# A nanobody against the strands and helical stretch of PELO

The surface this nanobody covers is made of several strands, a helical stretch and the first residue of the target chain. The target is ERF1 domain-containing 1 protein (PELO, also called DOM34 or pelA) from environmental samples, and the sequence may represent just one domain of it.

Target sequence: MGLDETKRANEYGAIDSLIFSEKAIQSNDEQEIMNFLNDVESKGGSVYSVDATTDAGLRVTGLGGIISILRFAVESS

Starting nanobody: QVQLVQSGGGLVQAGGSLRLSCAASVRNFGYYLIGWYRQAPGKQRELVADIFNAGYTEYADSGKGRFTISRDNAKNTVYLQMNRLKPEDTAVYYCHAINLIGTGENAWGQGTQVTVSS

Predicted starting complex, target first:
């Protein structure tokens, strides 16, 4: 799930947990990402950072750098 | 700690289908990226497909269009449906799970032989 899809899920308050690698911040507008992460937390979601040099961080980076666990399904279209 | 139990392999004729299963003994199944790797004799282990919830899947080119990965969160199980099997798909298939939240804890399944006869 990319950033746009994750933002849409957050509009519904659907994000239970969000995992990101610091590479996602470096690859995007930093202020936009930080504002988004804060908004996720404000809606009760948990935000986790992974070190991009670890096995988990490399896998998260390979999946796009930002991934989420949803409380409920959200239609993508 | 994390234990993975595989099933579903075997011998099949070319053009046939198999479904592999990987059941995980964890309490936080949704935290795990779970995937299938395969290793043919004399070759390196290679990714086949992996899944993190329904929104995050990856497929290697070798099986793209023929293989489908899915997960059943109620059963803590990931499935690999393999269709239109070719002799080149012959390998030992391993499931792998890695906790993406916090710990990096990971494990491999025991391996399951898939043999595709011509």
């Amino acid at each position: 799930m990319g950033l746009d899809e994750t933002k849409r899920a957050n509009e519904y308050g659907a994000i239970d947990s969000l995992i990101f690698s610091e590479k996602a911040i470096q690859s995007n507008d930093e202020q936009e990402i930080m504002n988004f992460l804060n908004d996720v937390e404000s809606k009760g979601g948990s935000v986790y950072s992974v070190d991009a040099t670890t096995d988990a961080g490399l896998r998260v980076t390979g999946l796009g750098g930002i991934i989420s666990i949803l409380r409920f399904a959200v239609e993508s279209s | 700690q994390v234990q993975l139990v595989q099933s579903g392999g075997g011998l099949v004729q070319a053009g046939g289908s198999l479904r592999l299963s990987c059941a995980a003994s964890v309490r936080n199944f949704g935290y795990y990226l779970i995937g299938w790797y395969r290793q043919a004799p004399g070759k390196q282990r290679e990714l086949v497909a992996d899944i993190f919830n329904a929104g995050y899947t990856e497929y290697a080119d070798s099986g793209k269009g023929r293989f489908t990965i899915s997960r059943d969160n109620a059963k803590n199980t990931v499935y690999l449906q393999m269709n239109r099997l070719k002799p080149e798909d012959t390998a030992v298939y391993y499931c792998h799970a890695i906790n993406l939240i916090g710990t990096g804890e990971n494990a491999w399944g025991q391996g399951t032989q898939v043999t595709v006869s011509s």

Residues are numbered sequentially along each chain, not by an antibody scheme. Every structure and every shift in binding here is a computed prediction, unconfirmed by measurement. Each mutant is made from the current lead, the best design so far, and compared with it.

## The target's N-terminus and nearby strands

Is G55F, in the binder's CDR2, a good or a bad idea for binding? A good idea: predicted affinity rises. The starting design has no reliable docked position. In the mutant, F55 lies against the target's M1 and L70 and forms a backbone-to-backbone hydrogen bond with M1. The ring probably supplies a nonpolar surface that glycine lacks, and a less flexible backbone may help too. This mutant becomes the current lead.

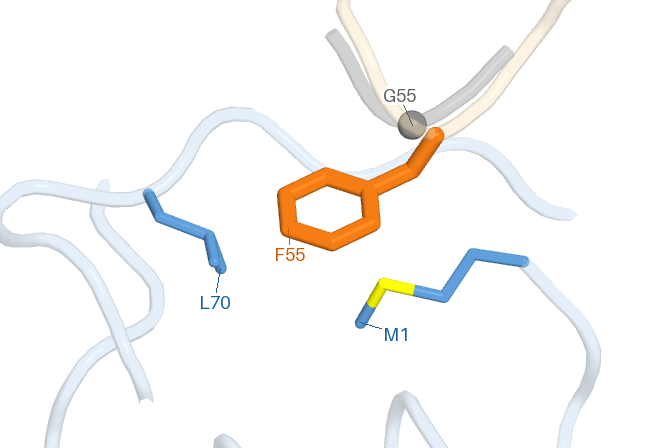
G55F beside the target's M1 and L70, with the old side chain in gray, the new one in orange and target residues in blue. In every panel, a dashed line is a polar contact in that particular model; the text follows the consensus of the predictions, so the two can differ.

Is predicted binding lower or higher after G30R/Y56F? Much higher. In CDR1, G30 only grazes the target's I69, whereas R30 rests against it and forms a salt bridge with the target's D16. In CDR2, F56 keeps tyrosine's contacts with the target's M1, I67 and S68 but gives up its hydrogen bonds to S68. The binder's Y31 also gains contact with the target's S17 and Y48. This mutant alone cannot apportion the credit, and both changes carry forward.

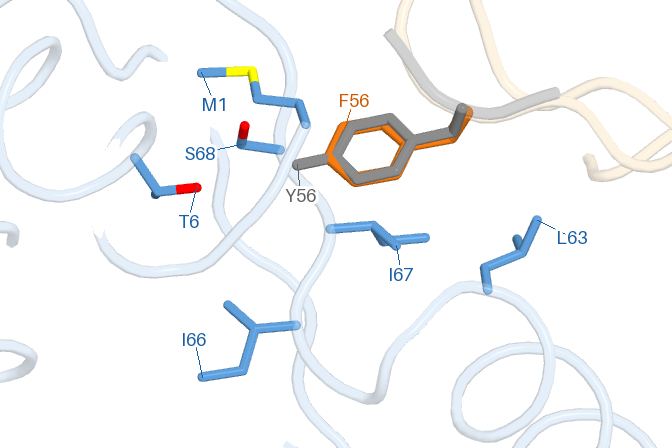
Y56F with the target's M1, I67, S68 and neighboring residues.

Does going back with F56Y make the binder bind better? No, predicted binding stays about the same. The restored hydroxyl again hydrogen-bonds to the side chain and backbone of the target's S68, but those bonds may only repay the cost of shedding water. Since either ring serves, the previous gain appears to come from G30R. The current lead keeps F56.

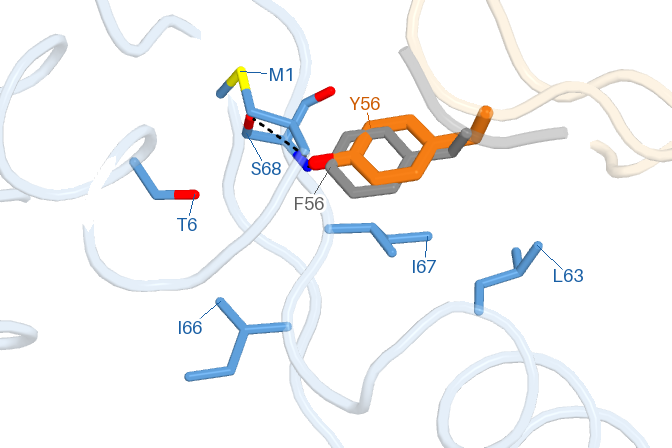
F56Y near the target's M1, I67 and S68.

## CDR3 and CDR1

Suppose someone claims that I101P, in CDR3, would impair recognition of the target. Is that true? Yes, recognition is predicted to suffer. I101 touches the target's I19 and Y48, while proline reaches only Y48. The binder's Y31 also loses its packing against the target's S17 and Y48, and F55 leaves the target's L70. Proline's short ring and constrained backbone may both uncover I19 and shift the neighboring loops. I101 stays.

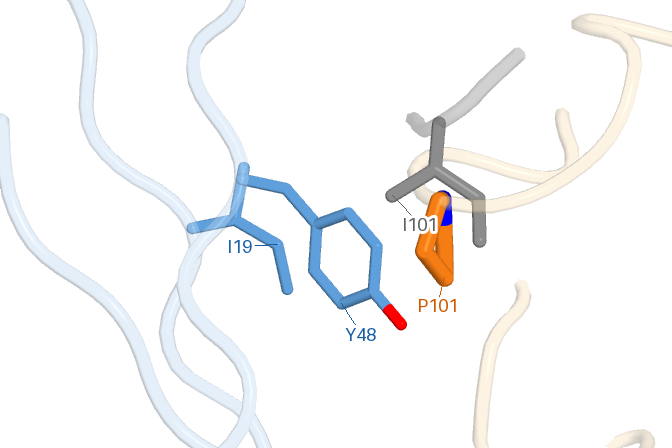
I101P beside the target's I19 and Y48.

What about G35R, at the end of CDR1: good idea or bad? A very bad one; predicted binding drops sharply. G35 has no consistent contact with the target, yet the mutant cannot be docked with confidence. Lost contacts therefore do not explain the result. A long, charged side chain may simply find no room here, so glycine is retained.

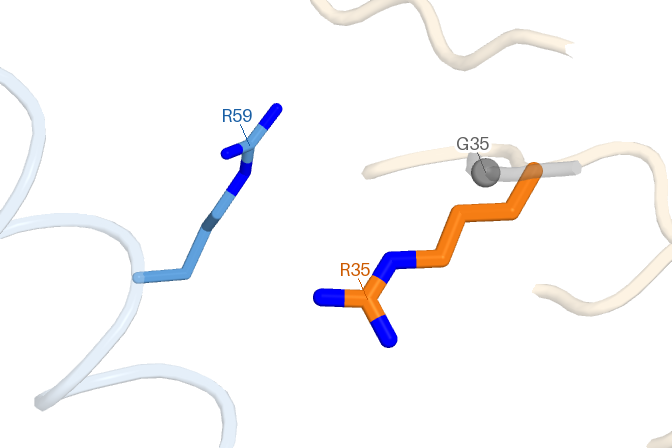
G35R shown with the target's R59.

Does Y31F leave predicted binding lower or higher? Neither; it is essentially the same. Removing the hydroxyl from this CDR1 residue costs a hydrogen bond to the target's S17, but the ring still lies against the target's S17, Y48 and I69. As at binder position 56, the hydroxyl seems dispensable. The current lead keeps Y31.

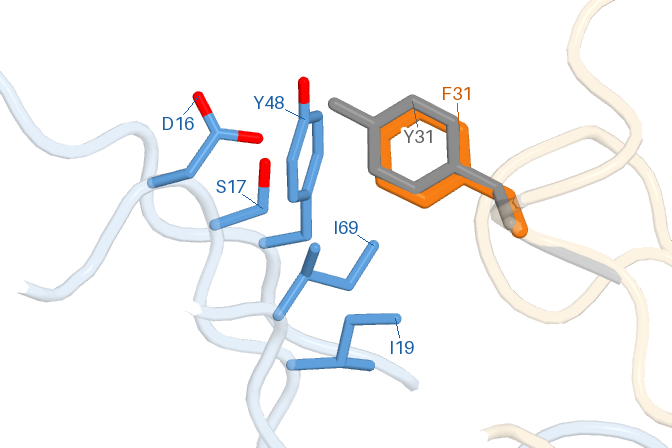
Y31F among the target's D16, S17, I19, Y48 and I69.

Would R30S help the binder hold the target? No, it is predicted to bind worse. Serine loses the salt bridge to the target's D16 and only brushes I69, much as the original glycine did. The binder's Y31 also comes away from the target's S17 and Y48, and a new contact between binder E58 and target G62 does not compensate. Arginine's reach and charge appear to secure this edge, so it remains.

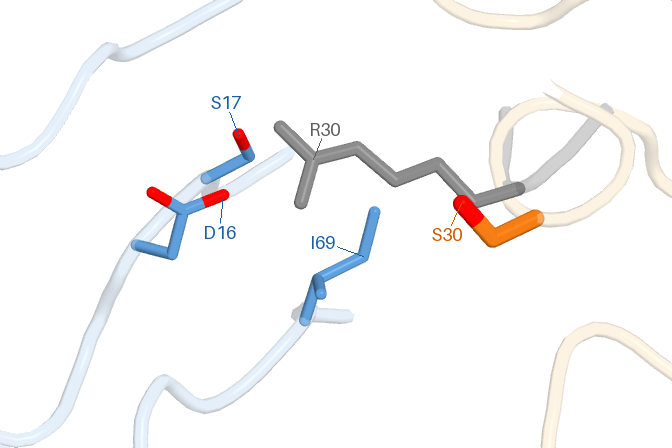
R30S near the target's D16, S17 and I69.

## The nonpolar surface from strands to helix

True or false: F52L, in CDR2, would impair recognition? True, and the predicted loss is large. F52 spans the target's I19, I67 and I69, a cluster of strand isoleucines, while leucine keeps only I67. The binder's I101 picks up the target's I69, but Y31 loses the target's S17 and Y48. Being nonpolar is evidently not enough, and the broad, flat ring is probably what suits this patch. F52 stays.

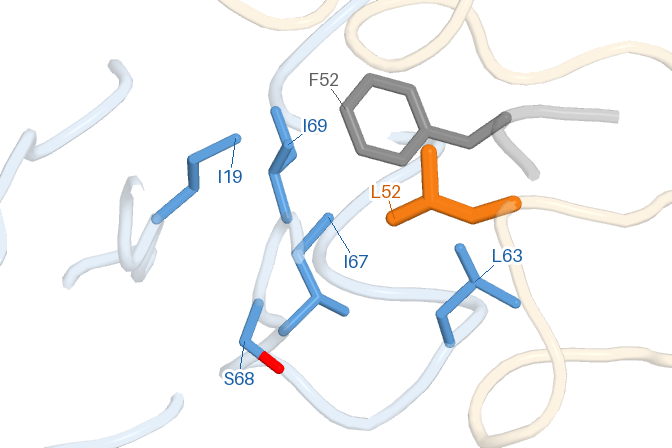
F52L against the target's I19, I67, I69 and their neighbors.

Is the CDR1 pair R30H/L33F a good move or a bad one? A bad one, with a steep fall in predicted affinity. In the current lead, R30 pairs with the target's D16, and L33 sits against the target's helical R59 and L63. The mutant has no dependable pose. Histidine is shorter than arginine and usually neutral, and phenylalanine may crowd the helix, but neither can be blamed alone. Both changes are dropped.

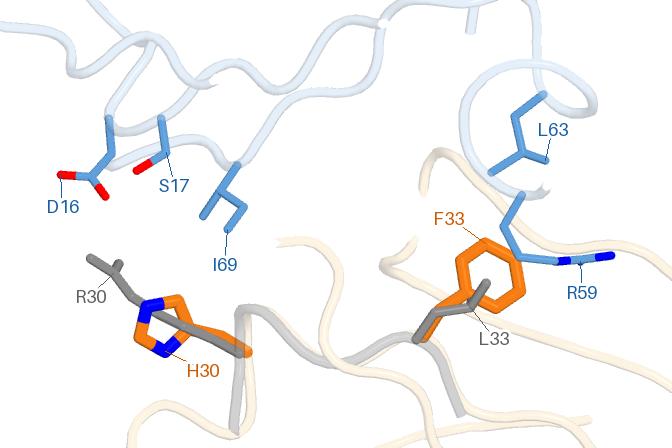
R30H/L33F with the target's D16, S17, R59, L63 and I69.

Is binding expected to be lower or higher after F52A? Lower. Of the target's isoleucine cluster, alanine touches only I67. Around it, the binder's Y31 trades the target's S17 and Y48 for a hydrogen bond to D16, L100 reaches the target's I19, and F56 meets the target's G2. These adjustments may explain why alanine costs less than leucine, though that is uncertain; the loss does not simply follow size. The current lead is unchanged.

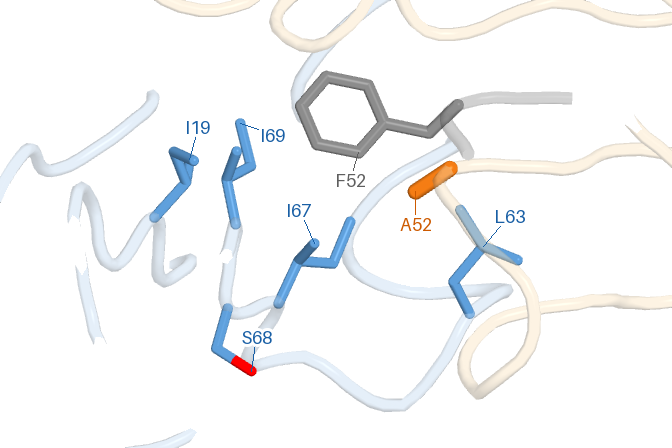
F52A facing the target's I19, I67 and I69.

Does Y31S/I98G improve binding? No, the prediction is far worse. Beforehand, Y31 covers the target's S17, Y48 and I69, while I98 in CDR3 lies against the target's helical D55 and A56. Afterward, the binder has no reliable placement. Stripping bulk from both the strand side and the helix side plausibly leaves too little to hold it, although each change's share is unknown. Neither is kept.

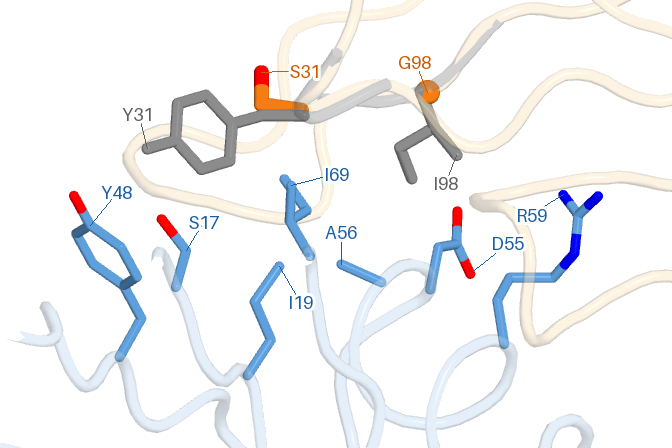
Y31S/I98G laid onto the earlier design's pose, with the target's S17, Y48, I69, D55 and A56 among the residues drawn.

Would it be true to say that L100K, in CDR3, impairs recognition? It would, and severely so in the prediction. L100 nestles against the target's A56 and V60, and with lysine no convincing complex emerges. These nonpolar helical residues offer a charge no partner, so burying lysine there is likely to be costly. Leucine remains.

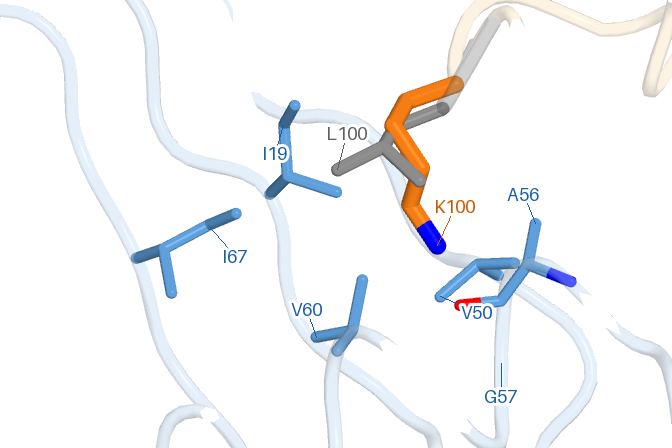
L100K laid onto the earlier design's pose, near the target's A56, V60 and surrounding residues.

## CDR2 and the target's helical stretch

Is returning to glycine with F55G a good or a bad idea? Bad; predicted binding plunges. The current lead's F55 contacts the target's M1 and L70 and bonds to the M1 backbone, whereas the mutant again lacks a trustworthy pose. Even with R30 present, the binder seems to depend on this anchor at the target's N-terminus. F55 is kept.

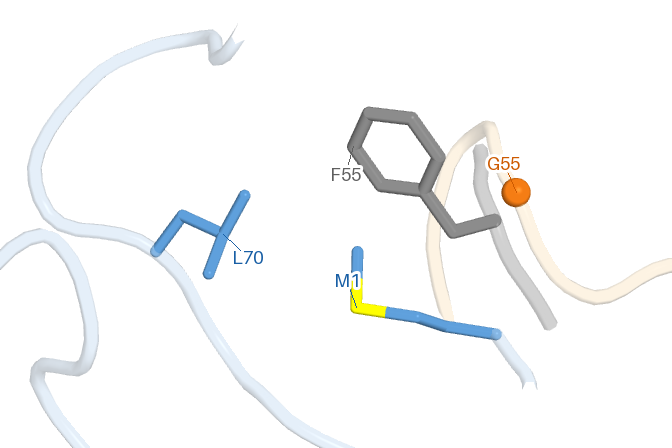
F55G beside the target's M1 and L70.

Which way does I98T move predicted binding, down or up? Down. Isoleucine contacts the target's D55 and A56, but the smaller, more polar threonine only skims A56. The binder's framework residue Y37 also loses its hydrogen bond to the target's R59. Binder E58 gains a salt bridge to R59, and L100 reaches the target's I19, without making up the difference. Nonpolar bulk seems useful here, and I98 stays.

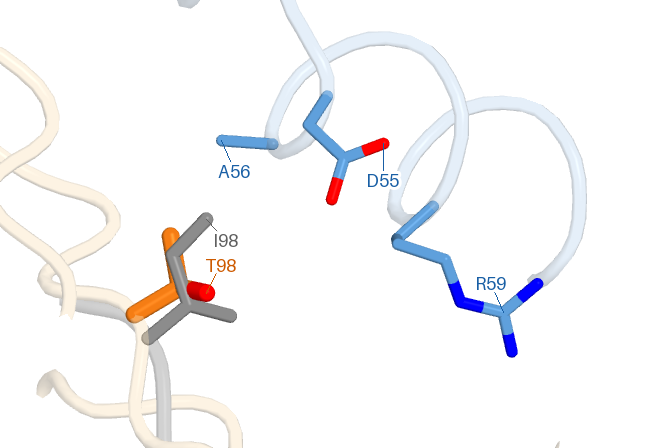
I98T next to the target's D55, A56 and R59.

Does F52A/F56Y make the binder bind better? No, it is expected to bind worse. A52 again keeps only the target's I67, and Y31 again swaps the target's S17 and Y48 for D16. Y56 hydrogen-bonds to the target's S68 and touches L63, while R30 bonds to the backbone of the target's L70. Because F52A alone hurts and F56Y alone is neutral, the missing ring at position 52 is the likely cause. The pair is set aside.

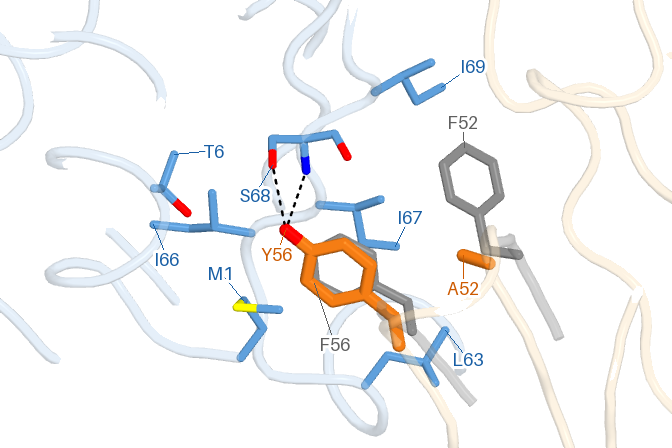
F52A/F56Y with the target's M1, L63, I67, S68, I69 and nearby residues.

Is it true that E58K, in CDR2, would impair recognition? Not true; recognition is predicted to improve. E58 touches the target's L63, while K58 rests on the adjacent G62. The binder's L100 gains the target's I19, but Y31, L33 and F55 lose the target's Y48, L63 and L70, respectively. These contacts do not clearly explain the gain, although a positive charge may suit a target that is acidic overall. This mutant becomes the current lead.

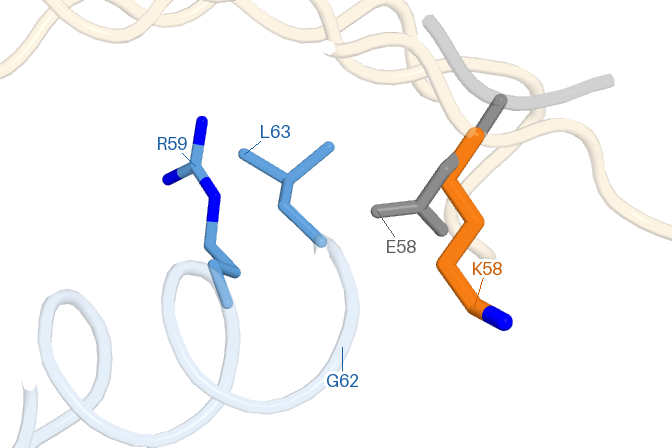
E58K beside the target's R59, G62 and L63.

Is D50S, also in CDR2, a good or a bad idea? A bad idea, as modelled affinity falls a long way. D50 forms a salt bridge with the target's R59, while serine makes no lasting contact. The binder's H96 loses its hydrogen bond to R59 too. The contacts gained with E58K disappear and those lost with it return. Aspartate probably both balances R59 and positions it for other partners, so D50 stays.

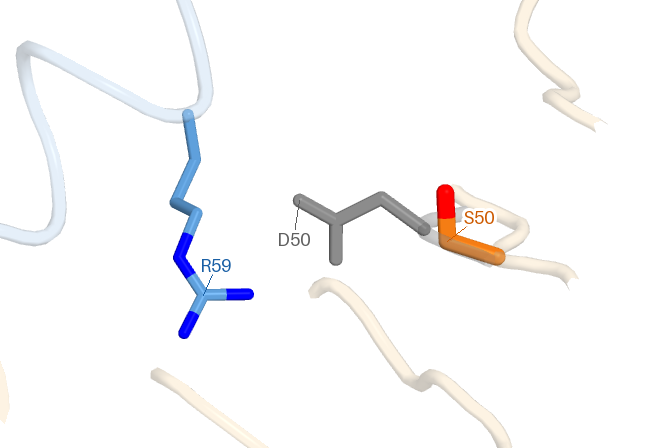
D50S facing the target's R59.

Is predicted binding lower or higher after F55Q/F56L? Much lower. Both rings in the current lead lie against the target's M1. Q55 loses that contact and the backbone hydrogen bond, and L56 keeps only the target's I67. The binder's Y31 and F52 also let go of the target's S17 and I19, respectively, though I101 gains I69. Releasing M1 plausibly loosens the wider interface, but the two changes cannot be separated. Neither is adopted.

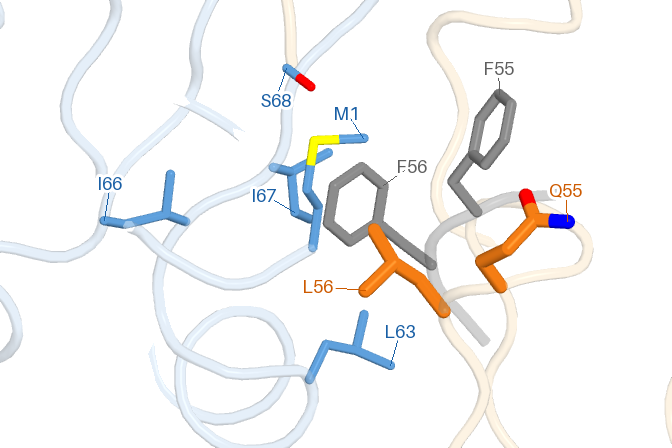
F55Q/F56L near the target's M1, I67, S68 and their neighbors.

## The whole interface

The best design overall carries G30R/G55F/Y56F/E58K. It is predicted to bind far better than the starting nanobody, with a confidently modelled interface.

Final nanobody: QVQLVQSGGGLVQAGGSLRLSCAASVRNFRYYLIGWYRQAPGKQRELVADIFNAFFTKYADSGKGRFTISRDNAKNTVYLQMNRLKPEDTAVYYCHAINLIGTGENAWGQGTQVTVSS

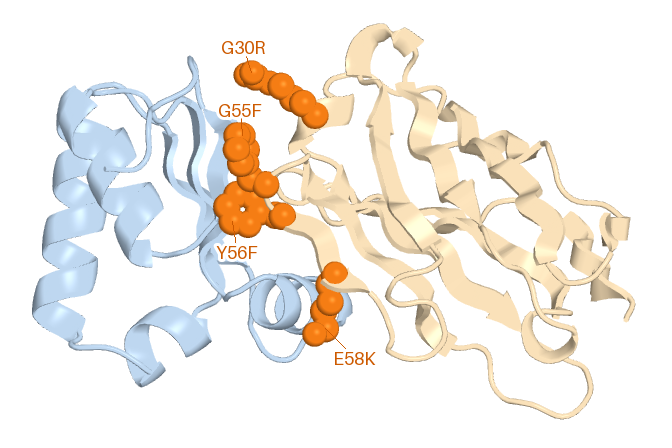
The final complex, with the target in pale blue, the binder in pale orange and the side chains that differ from the start as orange spheres.

So what does this target want from a binder? On its strands and N-terminus, the predictions favor aromatic rings: binder F52 across the target's I19, I67 and I69, F55 against M1, and either phenylalanine or tyrosine at binder positions 31 and 56. From CDR3, they favor nonpolar side chains, with L100 on the target's I19 and V60 and I101 on I19 and Y48. Isoleucine also fares better than threonine at binder position 98, though its contacts were seen before E58K.

The favored charges are binder R30 opposite the target's D16, and binder D50 opposite the target's R59, supported by hydrogen bonds from Y37 and H96. Lysine is preferred to glutamate at binder position 58, for less certain reasons.

The predictions argue against removing the rings at binder positions 52 and 55, breaking either salt bridge, or introducing arginine at 35, lysine at 100 or proline at 101. Here, an extra hydroxyl bond appears to matter less than covering nonpolar surface and pairing the target's charges.